# Designing a minibinder against a cyclic nucleotide-binding domain protein

A leucine at the very end of the chain marks one edge of the site on this target, a cyclic nucleotide-binding domain-containing protein from Epsilonproteobacteria. The site takes in the preceding helix and nearby strands and loops.

Target sequence: MENPIFEGLNEEEKRSFLSLFTKKEVQKGDVIKQEGDRLKKGFFLENGRLVVKKHSSEGEIEVATISDSSLFFSLTCLVDGGKSLTTVEAQENSTILEISQKEFFAFCQKNPATGVKILKNITLLLAKYLRKSDEKIVQMYKTLEEVL

Starting binder, 94 residues: SGAERRAGARRRANARADFQIFLRNSSGTERVHFPLSRERAARMIRRKNRRGIEVTADEVYAKLQAFAEGASGEEKFMYMQVFAIVVEALDEVN

Here is the predicted structure of the unmutated complex.
Amino acid sequence: MENPIFEGLNEEEKRSFLSLFTKKEVQKGDVIKQEGDRLKKGFFLENGRLVVKKHSSEGEIEVATISDSSLFFSLTCLVDGGKSLTTVEAQENSTILEISQKEFFAFCQKNPATGVKILKNITLLLAKYLRKSDEKIVQMYKTLEEVL
Amino acid sequence: SGAERRAGARRRANARADFQIFLRNSSGTERVHFPLSRERAARMIRRKNRRGIEVTADEVYAKLQAFAEGASGEEKFMYMQVFAIVVEALDEVN
């Protein structure tokens, strides 16, 4: 219900955008997206719990958990259709909402006032994640200095 | 030592797979891939070697283990990535 993507949207705009999503029920162990896939989709966790995994030489590594029902994930795959850098798998039975890149951009073109708001919100989210990523890099270099 | 060499080889393989992973923050978004620089760690190791100070993977691991006690899951993943960088740099220097 609450999500930064909806910032500045009225209830009609939010309902219109959400109507584009396809609801899917997934069971524990189901793979929502696979590392390496060029998946042109975005996802919203409505209910449940997902685990984010990455392949390594020792097998799959769990690198994060998605359990916040307000989260919209896979924004880079949605926006530019690049390769998924991780696997996302259901850790328990879950409900997800999915939108294709084609439907997303068609909506923005057909509804430019609403589309601009959503694209602004996505841009602000991506900027926030870039800053957090930069901060983690700084922390890693500081840790290197402490242990070396 | 053969034990340190074998442990280093396994950690290098794991670290290589993990260097291109960026940990997802609490908001659940896709990670942004940041290339990590082994060269900076190697320069730091070489500087210590010039001062007569040996850097070993076991000593670095012990320090990171101590830091990881009580750390969040995200912090523990960062320490793992730091260790991976050090192992790769030690192989470059040695």
């Amino acid at each position: 219900m609450e999500n930064p993507i909806f910032e500045g949207l009225n209830e009609e705009e939010k309902r219109s955008f959400l109507s584009l999503f396809t609801k899917k029920e997934v069971q524990k162990g189901d793979v929502i997206k696979q590392e390496g896939d060029r998946l042109k989709k975005g996802f919203f966790l409505e209910n449940g719990r997902l685990v984010v995994k990455k392949h390594s030489s020792e097998g799959e590594i769990e690198v994060a958990t998605i359990s916040d029902s307000s989260l919209f994930f896979s924004l880079t795959c949605l926006v530019d259709g690049g390769k998924s850098l991780t696997t996302v798998e259901a850790q328990e039975n879950s409900t997800i909402l999915e939108i294709s890149q084609k439907e997303f951009f068609a909506f923005c073109q057909k509804n430019p006032a609403t589309g601009v708001k959503i694209l602004k919100n996505i841009t602000l989210l991506l900027a926030k994640y870039l800053r957090k990523s930069d901060e983690k890099i700084v922390q890693m270099y500081k840790t290197l200095e402490e242990v070396l | 030592s053969g034990a340190e060499r074998r442990a280093g080889a396994r950690r290098r393989a794991n670290a290589r797979a993990d260097f291109q992973i960026f940990l997802r923050n609490s908001s659940g978004t896709e990670r942004v891939h940041f290339p990590l620089s082994r060269e900076r760690a190697a320069r730091m190791i070489r500087r210590k070697n010039r001062r007569g100070i040996e850097v070993t993977a076991d000593e670095v691991y012990a320090k990171l283990q101590a830091f990881a006690e009580g750390a969040s899951g995200e912090e523990k993943f960062m320490y793992m990535q730091v260790f991976a960088i050090v192992v790769e740099a030690l192989d470059e220097v040695n």

All structures and binding effects here are predictions from modelled interfaces, with nothing measured. Each trial makes replacements in the binder and is compared with the reference, the best design so far.

## 1. What happens with Leu23 to Glu, Arg31 to Leu and Leu64 to Tyr?

Leu23, in the binder's first helix, rests on target Val63. Arg31, in the second, grazes target Leu85, and Leu64, in the third, meets target Val147. The set is predicted to be damaging, and no reliable binding arrangement emerges. Putting a charge against a nonpolar valine may contribute.

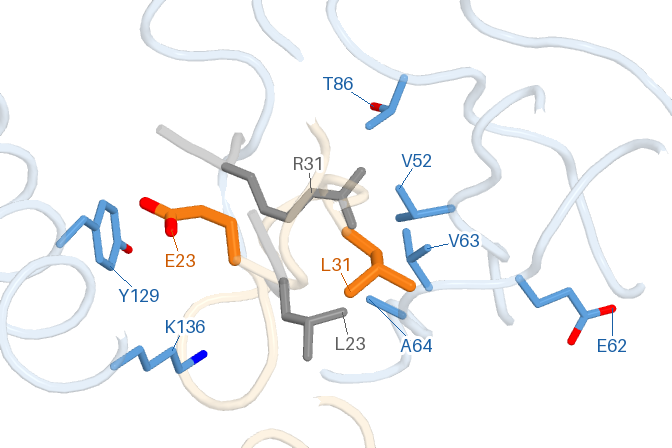
Leu23 to Glu and Arg31 to Leu, overlaid on the earlier pose near target Val63 and Ala64, with old side chains gray, new ones orange and target residues blue. The close-ups each come from a single predicted structure, whose polar contacts are dashed; the discussion ignores those that don't recur across predictions.

## 2. How do Arg24 to Ala, Met44 to Arg and Val82 to Ile fare?

Arg24 touches target Ala64, and Met44 lies against target Glu145 and Leu148. Val82, in the fourth helix, sits on target Met140, Thr143 and Leu144. These replacements are predicted to be tolerated, leaving the reference unchanged. In a shifted pose, Ala24 loses contact, Arg44 adds a hydrogen bond to the backbone of target Glu145, and Ile82 keeps valine's partners. Gains and losses may cancel.

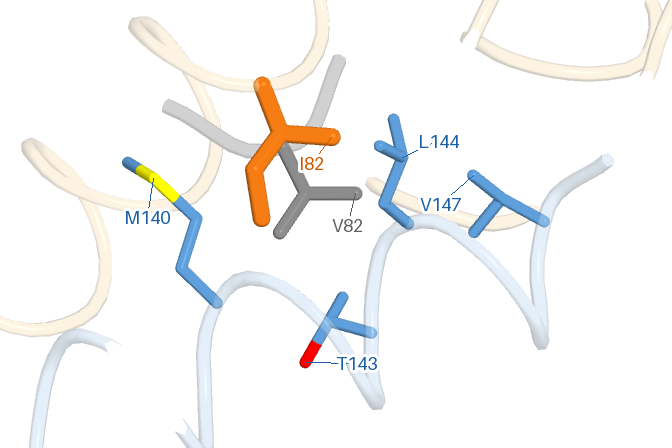
Val82 to Ile beside target Met140, Thr143 and Leu144.

## 3. What follows from Phe22 to Ile, Arg24 to Tyr and Val86 to Leu?

Phe22 has no lasting contact, Arg24 touches target Ala64, and Val86 meets target Leu148. The combination is predicted to be damaging. Its placement on the target is uncertain, so contacts cannot identify the cause.

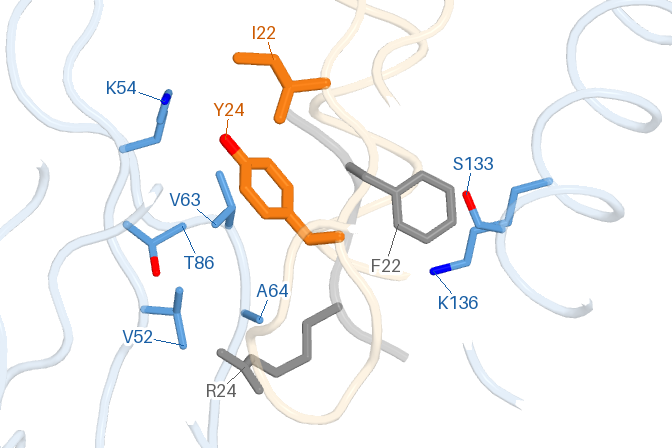
Arg24 to Tyr and Phe22 to Ile near target Val63 and Ala64.

## 4. What do Met44 to Lys and Phe67 to Lys do?

Met44 lies against target Glu145 and Leu148, and Phe67 against target Glu146 and Val147. The pair is predicted to be advantageous and becomes the reference.

As the pose shifts, Lys44 forms a salt bridge with target Glu145 and a hydrogen bond to its backbone, while Lys67 bridges to target Glu146. Both keep their nonpolar partners. Lysine probably suits this acidic stretch because its carbon chain can pack while its tip pairs with glutamate.

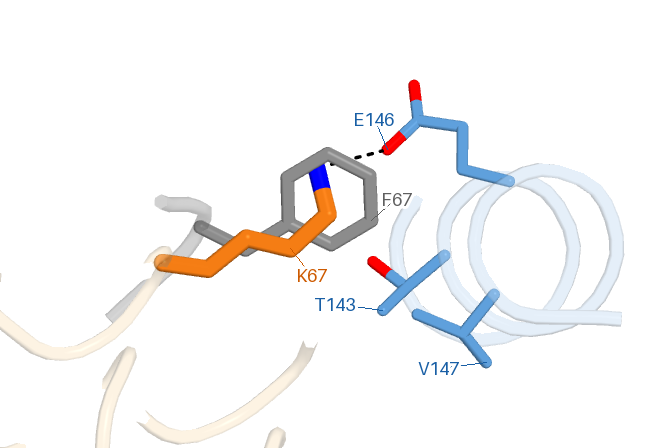
Phe67 to Lys beside target Glu146 and Val147, with the old binder overlaid on the new pose.

## 5. What about Ile21 to Phe and Glu74 to His?

Ile21 brushes target Ser57, and Glu74 makes a salt bridge with target Lys136. Together the replacements are predicted to be damaging. Phe21 finds no stable partner, and His74 only skims target Val63 and Ala64. Losing the charge pair without compensation is a plausible cause.

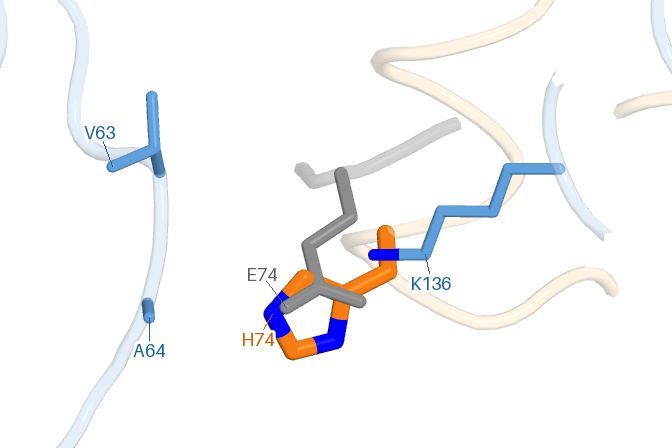
Glu74 to His with target Val63, Ala64 and Lys136.

## 6. How do Lys44 to Met and Tyr61 to Phe compare with the reference?

Lys44 bonds to target Glu145 and touches target Leu148, while Tyr61 has no regular partner. A damaging effect is predicted. Met44 packs against target Leu144, Glu145 and Leu148 but makes neither polar bond, and Phe61 stays unengaged. The pose moves, also breaking the bridge from Glu74 to target Lys136. This suggests lysine's charge matters at position 44, though Phe61 could contribute.

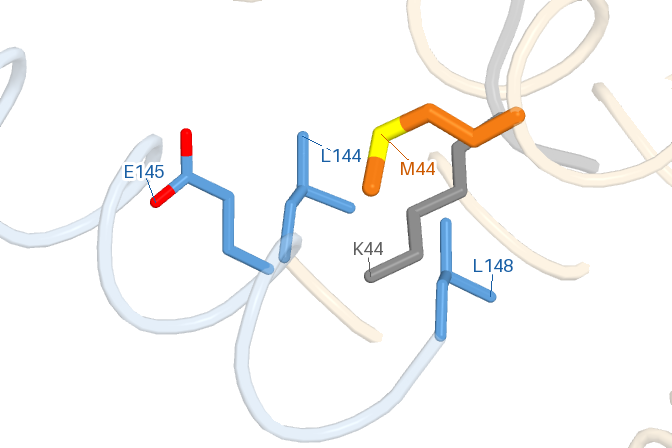
Lys44 to Met beside target Leu144, Glu145 and Leu148, with the old binder overlaid on the new pose.

## 7. What comes of Lys44 to Glu, Lys67 to Ile and Glu74 to Lys?

The original residues form salt bridges with target Glu145, Glu146 and Lys136, respectively. This set is predicted to be severely damaging, with no dependable pose. Removing one charge and reversing two probably trades attraction for repulsion.

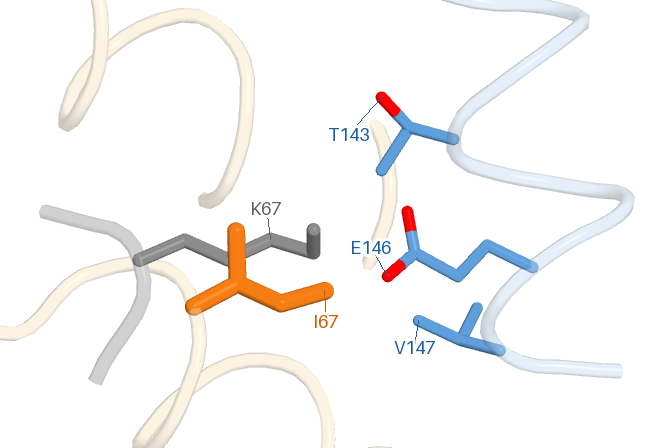
Lys67 to Ile near target Glu146 and Val147.

## 8. What is the effect of Arg40 to Tyr and Met80 to Arg?

Arg40 now only grazes target Tyr141 and Glu145, while Met80 rests on target Ser56 and Ile61. The pair is predicted to be tolerated and is not kept. Tyr40 lies against target Tyr141 and Leu144 and hydrogen-bonds to target Glu145. However, Arg80 disengages and the shifted pose costs Lys44 its hydrogen bond, perhaps offsetting the gain.

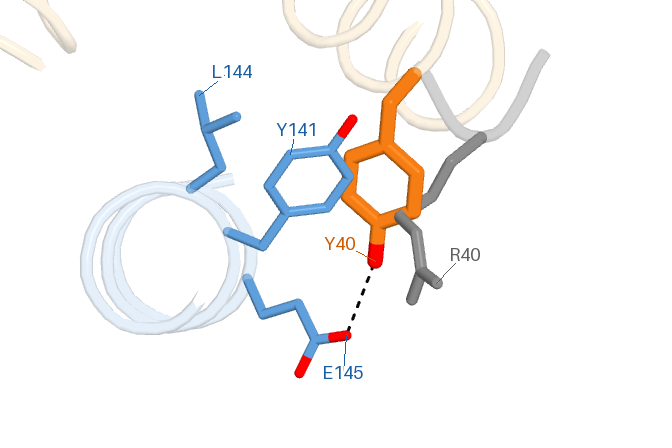
Arg40 to Tyr beside target Tyr141, Leu144 and Glu145.

## 9. What happens with Leu36 to Asp, Tyr79 to Phe and Ile85 to Asp?

Leu36 brushes target Tyr141, Tyr79 meets target Thr143, and Ile85 covers target Met140 and Leu144. The prediction is that these replacements are damaging, and the model settles on no clear arrangement. Aspartate is costly to bury, so it probably suits this nonpolar face poorly.

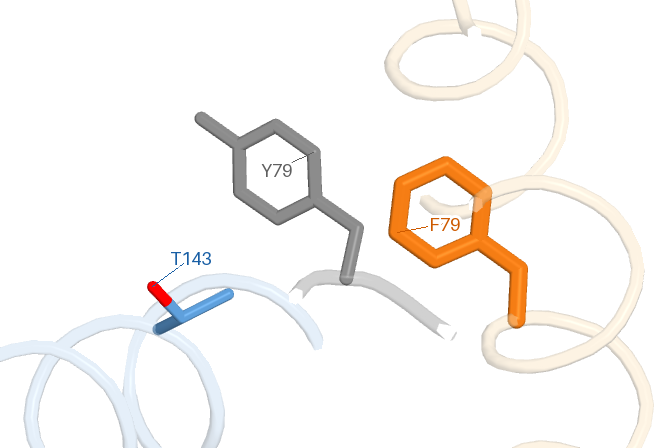
Tyr79 to Phe near target Thr143, overlaid on the earlier pose.

## 10. How do Phe22 to Tyr, Ile45 to Trp and Leu64 to Ile fare?

Phe22 lacks a consistent partner, while Ile45 and Leu64 touch the target's last residues, Leu148 and Val147 respectively. The trio is predicted to be strongly damaging and yields no trustworthy pose. Tryptophan's bulk or isoleucine's different branching may disturb the fit around the target's tip.

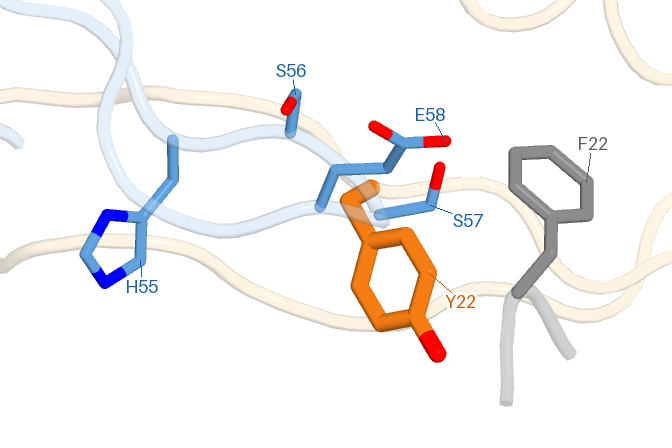
Phe22 to Tyr near target Ser56 and Ser57, overlaid on the earlier pose.

## 11. What do Ile21 to Leu, Ala41 to Met and Ile85 to Ser do?

Ile21 skims target Ser57, Ala41 skims target Leu144 and Leu148, and Ile85 covers target Met140 and Leu144. The changes are predicted to be damaging. Met41 reaches target Leu144, but Leu21 and Ser85 hold no contacts, and the pose shifts. Lost nonpolar cover at position 85 or crowding at 41 could be responsible.

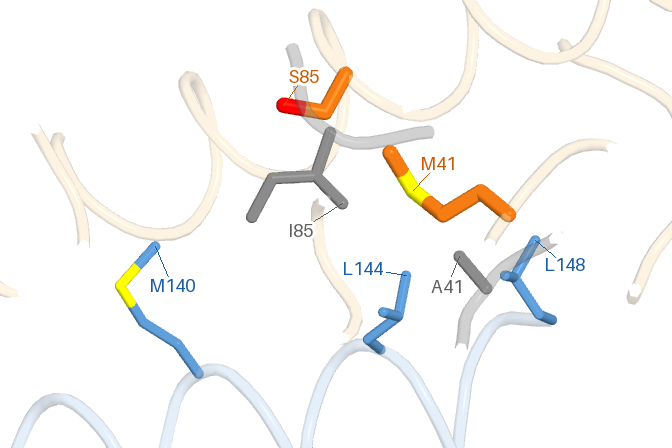
Ala41 to Met and Ile85 to Ser near target Met140, Leu144 and Leu148.

## 12. What about Ile45 to Trp, Lys67 to Arg and Met78 to Trp?

Ile45 touches target Leu148, Lys67 pairs with target Glu146, and Met78 lies on target Gln139 and Met140. A heavily damaging effect is predicted, with the binder's position left unresolved. Arginine preserves the charge, so the two bulky tryptophans are likelier causes.

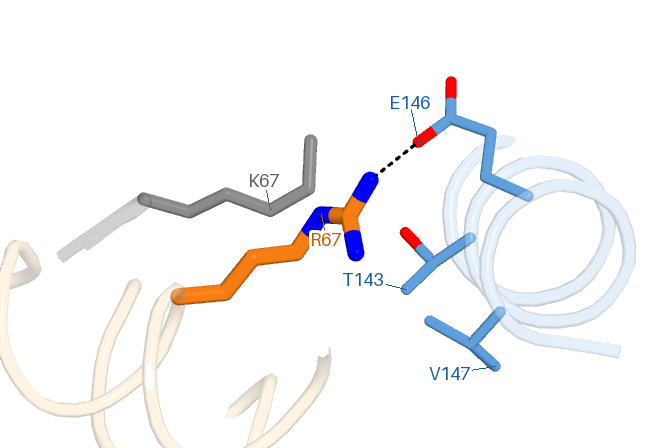
Lys67 to Arg near target Glu146 and Val147.

## 13. What follows from Lys48 to Arg, Lys67 to Arg and Met80 to Lys?

Lys48 hydrogen-bonds to the backbone of target Leu148, Lys67 pairs with target Glu146, and Met80 contacts target Ser56 and Ile61. The set is predicted to be tolerated, and the reference stands. Despite a pose shift, both arginines keep lysine's polar bonds, and Lys80 bridges to target Glu58. Either basic residue seems workable at positions 48 and 67.

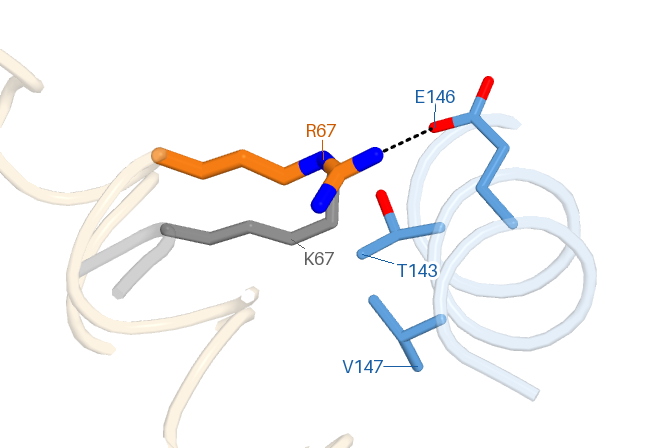
Lys67 to Arg with target Thr143, Glu146 and Val147.

## 14. What comes of Val60 to Ile and Lys67 to Arg?

Val60 and Lys67 both touch target Val147, and Lys67 also bridges to target Glu146. Both changes together are predicted to be tolerated, though neither is carried forward. The pose shifts, Ile60 additionally reaches target Leu148, and Arg67 keeps lysine's partners. Similar chemistry probably explains the similar result.

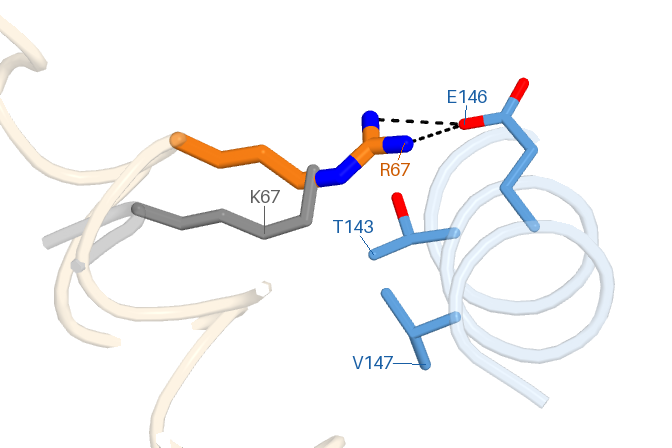
Lys67 to Arg beside target Glu146 and Val147.

## 15. What is the effect of Phe22 to Tyr and Val86 to Ile?

Phe22 has no settled contact, and Val86 meets target Leu148. This pair is predicted to be tolerated, so the reference remains. Tyr22 stays unengaged and Ile86 keeps valine's partner, though Val60 loses target Val147. The result points toward Trp45 or Ile64 as the problem in trial 10.

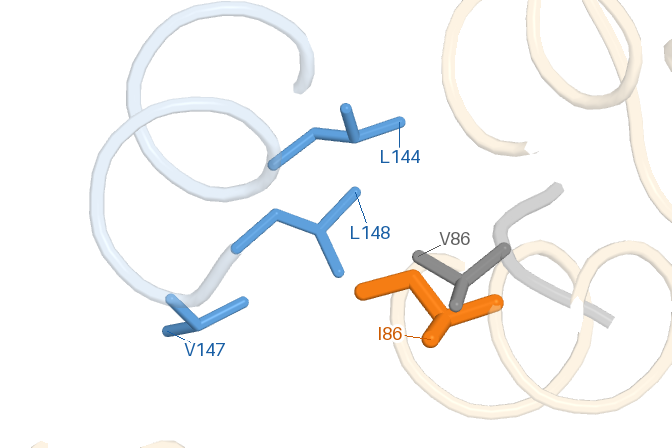
Val86 to Ile near target Leu144, Val147 and Leu148.

## 16. How do Leu64 to Phe and Phe77 to Leu fare?

Leu64 sits against target Val147, and Phe77 against Lys54 in a target strand. The replacements are predicted to be very damaging, and no convincing pose appears. Every variant that alters Leu64 does poorly, suggesting a shape requirement, although each carries other changes.

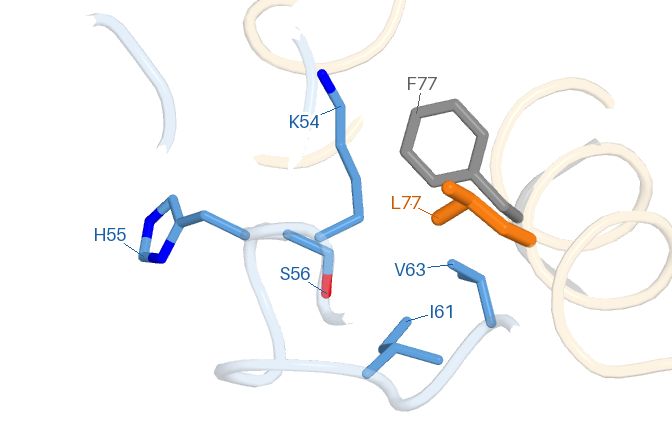
Phe77 to Leu near target Lys54, Ile61 and Val63.

## 17. What do Thr29 to Lys, Ser37 to Leu and Gly73 to Lys do?

Thr29 has no stable contact, Ser37 hydrogen-bonds to target Tyr141, and Gly73 grazes the target strand from Ile61 to Val63. Predicted to be advantageous, this set becomes the reference.

In a shifted pose, Leu37 covers target Met140, Tyr141 and Leu144. Lys73 lies along the strand, bridging to target Glu62 and hydrogen-bonding to target Thr65, while Lys29 remains unengaged. The added packing and charge pair probably outweigh the loss of Glu74's bridge to target Lys136.

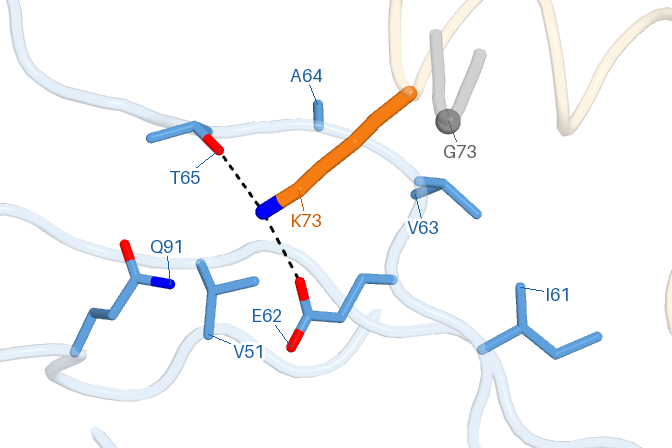
Gly73 to Lys beside target Glu62, Val63, Ala64 and Thr65.

## 18. What happens with Asn14 to Arg, Ala17 to Glu and Arg51 to Gln?

None of the original residues, two in the first helix and one in the second, consistently touches the target. The trio is predicted to be strongly advantageous and becomes the reference.

Arg14 bridges to target Glu58 and makes a backbone hydrogen bond with target Ser57, which Glu17 also contacts. Gln51 remains unengaged. Elsewhere, Phe22, Arg24 and Asn25 gain contacts with target Ser56, Lys83 and Glu35, respectively. Anchoring the first helix to these loops probably explains the gain, though no replacement is tested alone.

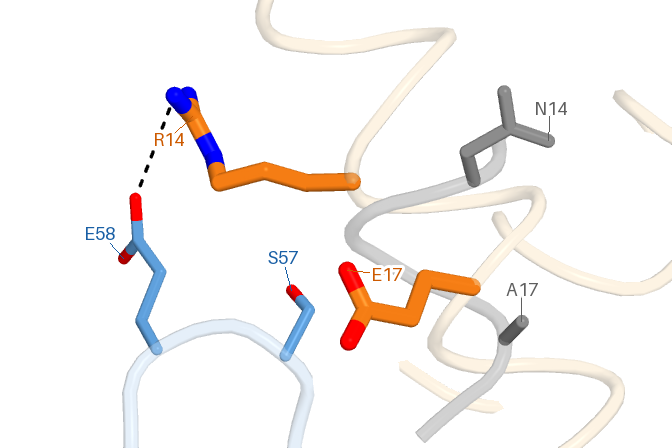
Asn14 to Arg and Ala17 to Glu beside target Ser57 and Glu58, with the old binder overlaid on the new pose.

## What does this target want from a binder?

The best design combines the replacements from trials 4, 17 and 18. Its modelled interface is confident, and it is predicted to be strongly advantageous relative to the start.

Final sequence: SGAERRAGARRRARAREDFQIFLRNSSGKERVHFPLLRERAARKIRRKNRQGIEVTADEVYAKLQAKAEGASKEEKFMYMQVFAIVVEALDEVN

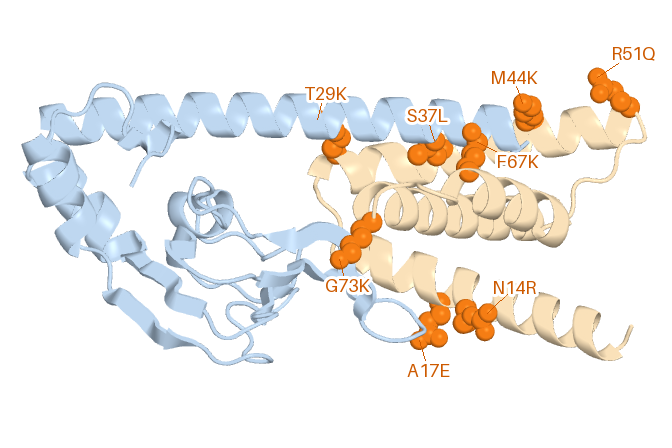
The final complex, with the target pale blue, the binder pale orange and side chains that differ from the start as orange spheres.

The predictions favor nonpolar side chains along the target's last helix. Binder Leu37, Met78 and Val82 cover target Met140, and Leu37 also reaches target Tyr141 and Leu144. Binder Ile45, Val60, Leu64 and Val86 enclose target Val147 and Leu148.

They also favor long, positive side chains facing the target's acidic residues: binder Lys44 at Glu145, Lys or Arg67 at Glu146, Lys73 at Glu62 and Arg14 at Glu58. In the final model, binder Lys29 also pairs with target Asp134, and the first helix hydrogen-bonds to the loop around target Ser57.

The predictions disfavor sets that remove or reverse the charge at binder position 44, put tryptophan at 45, make 85 polar or alter Leu64, although none of these changes is tested in isolation.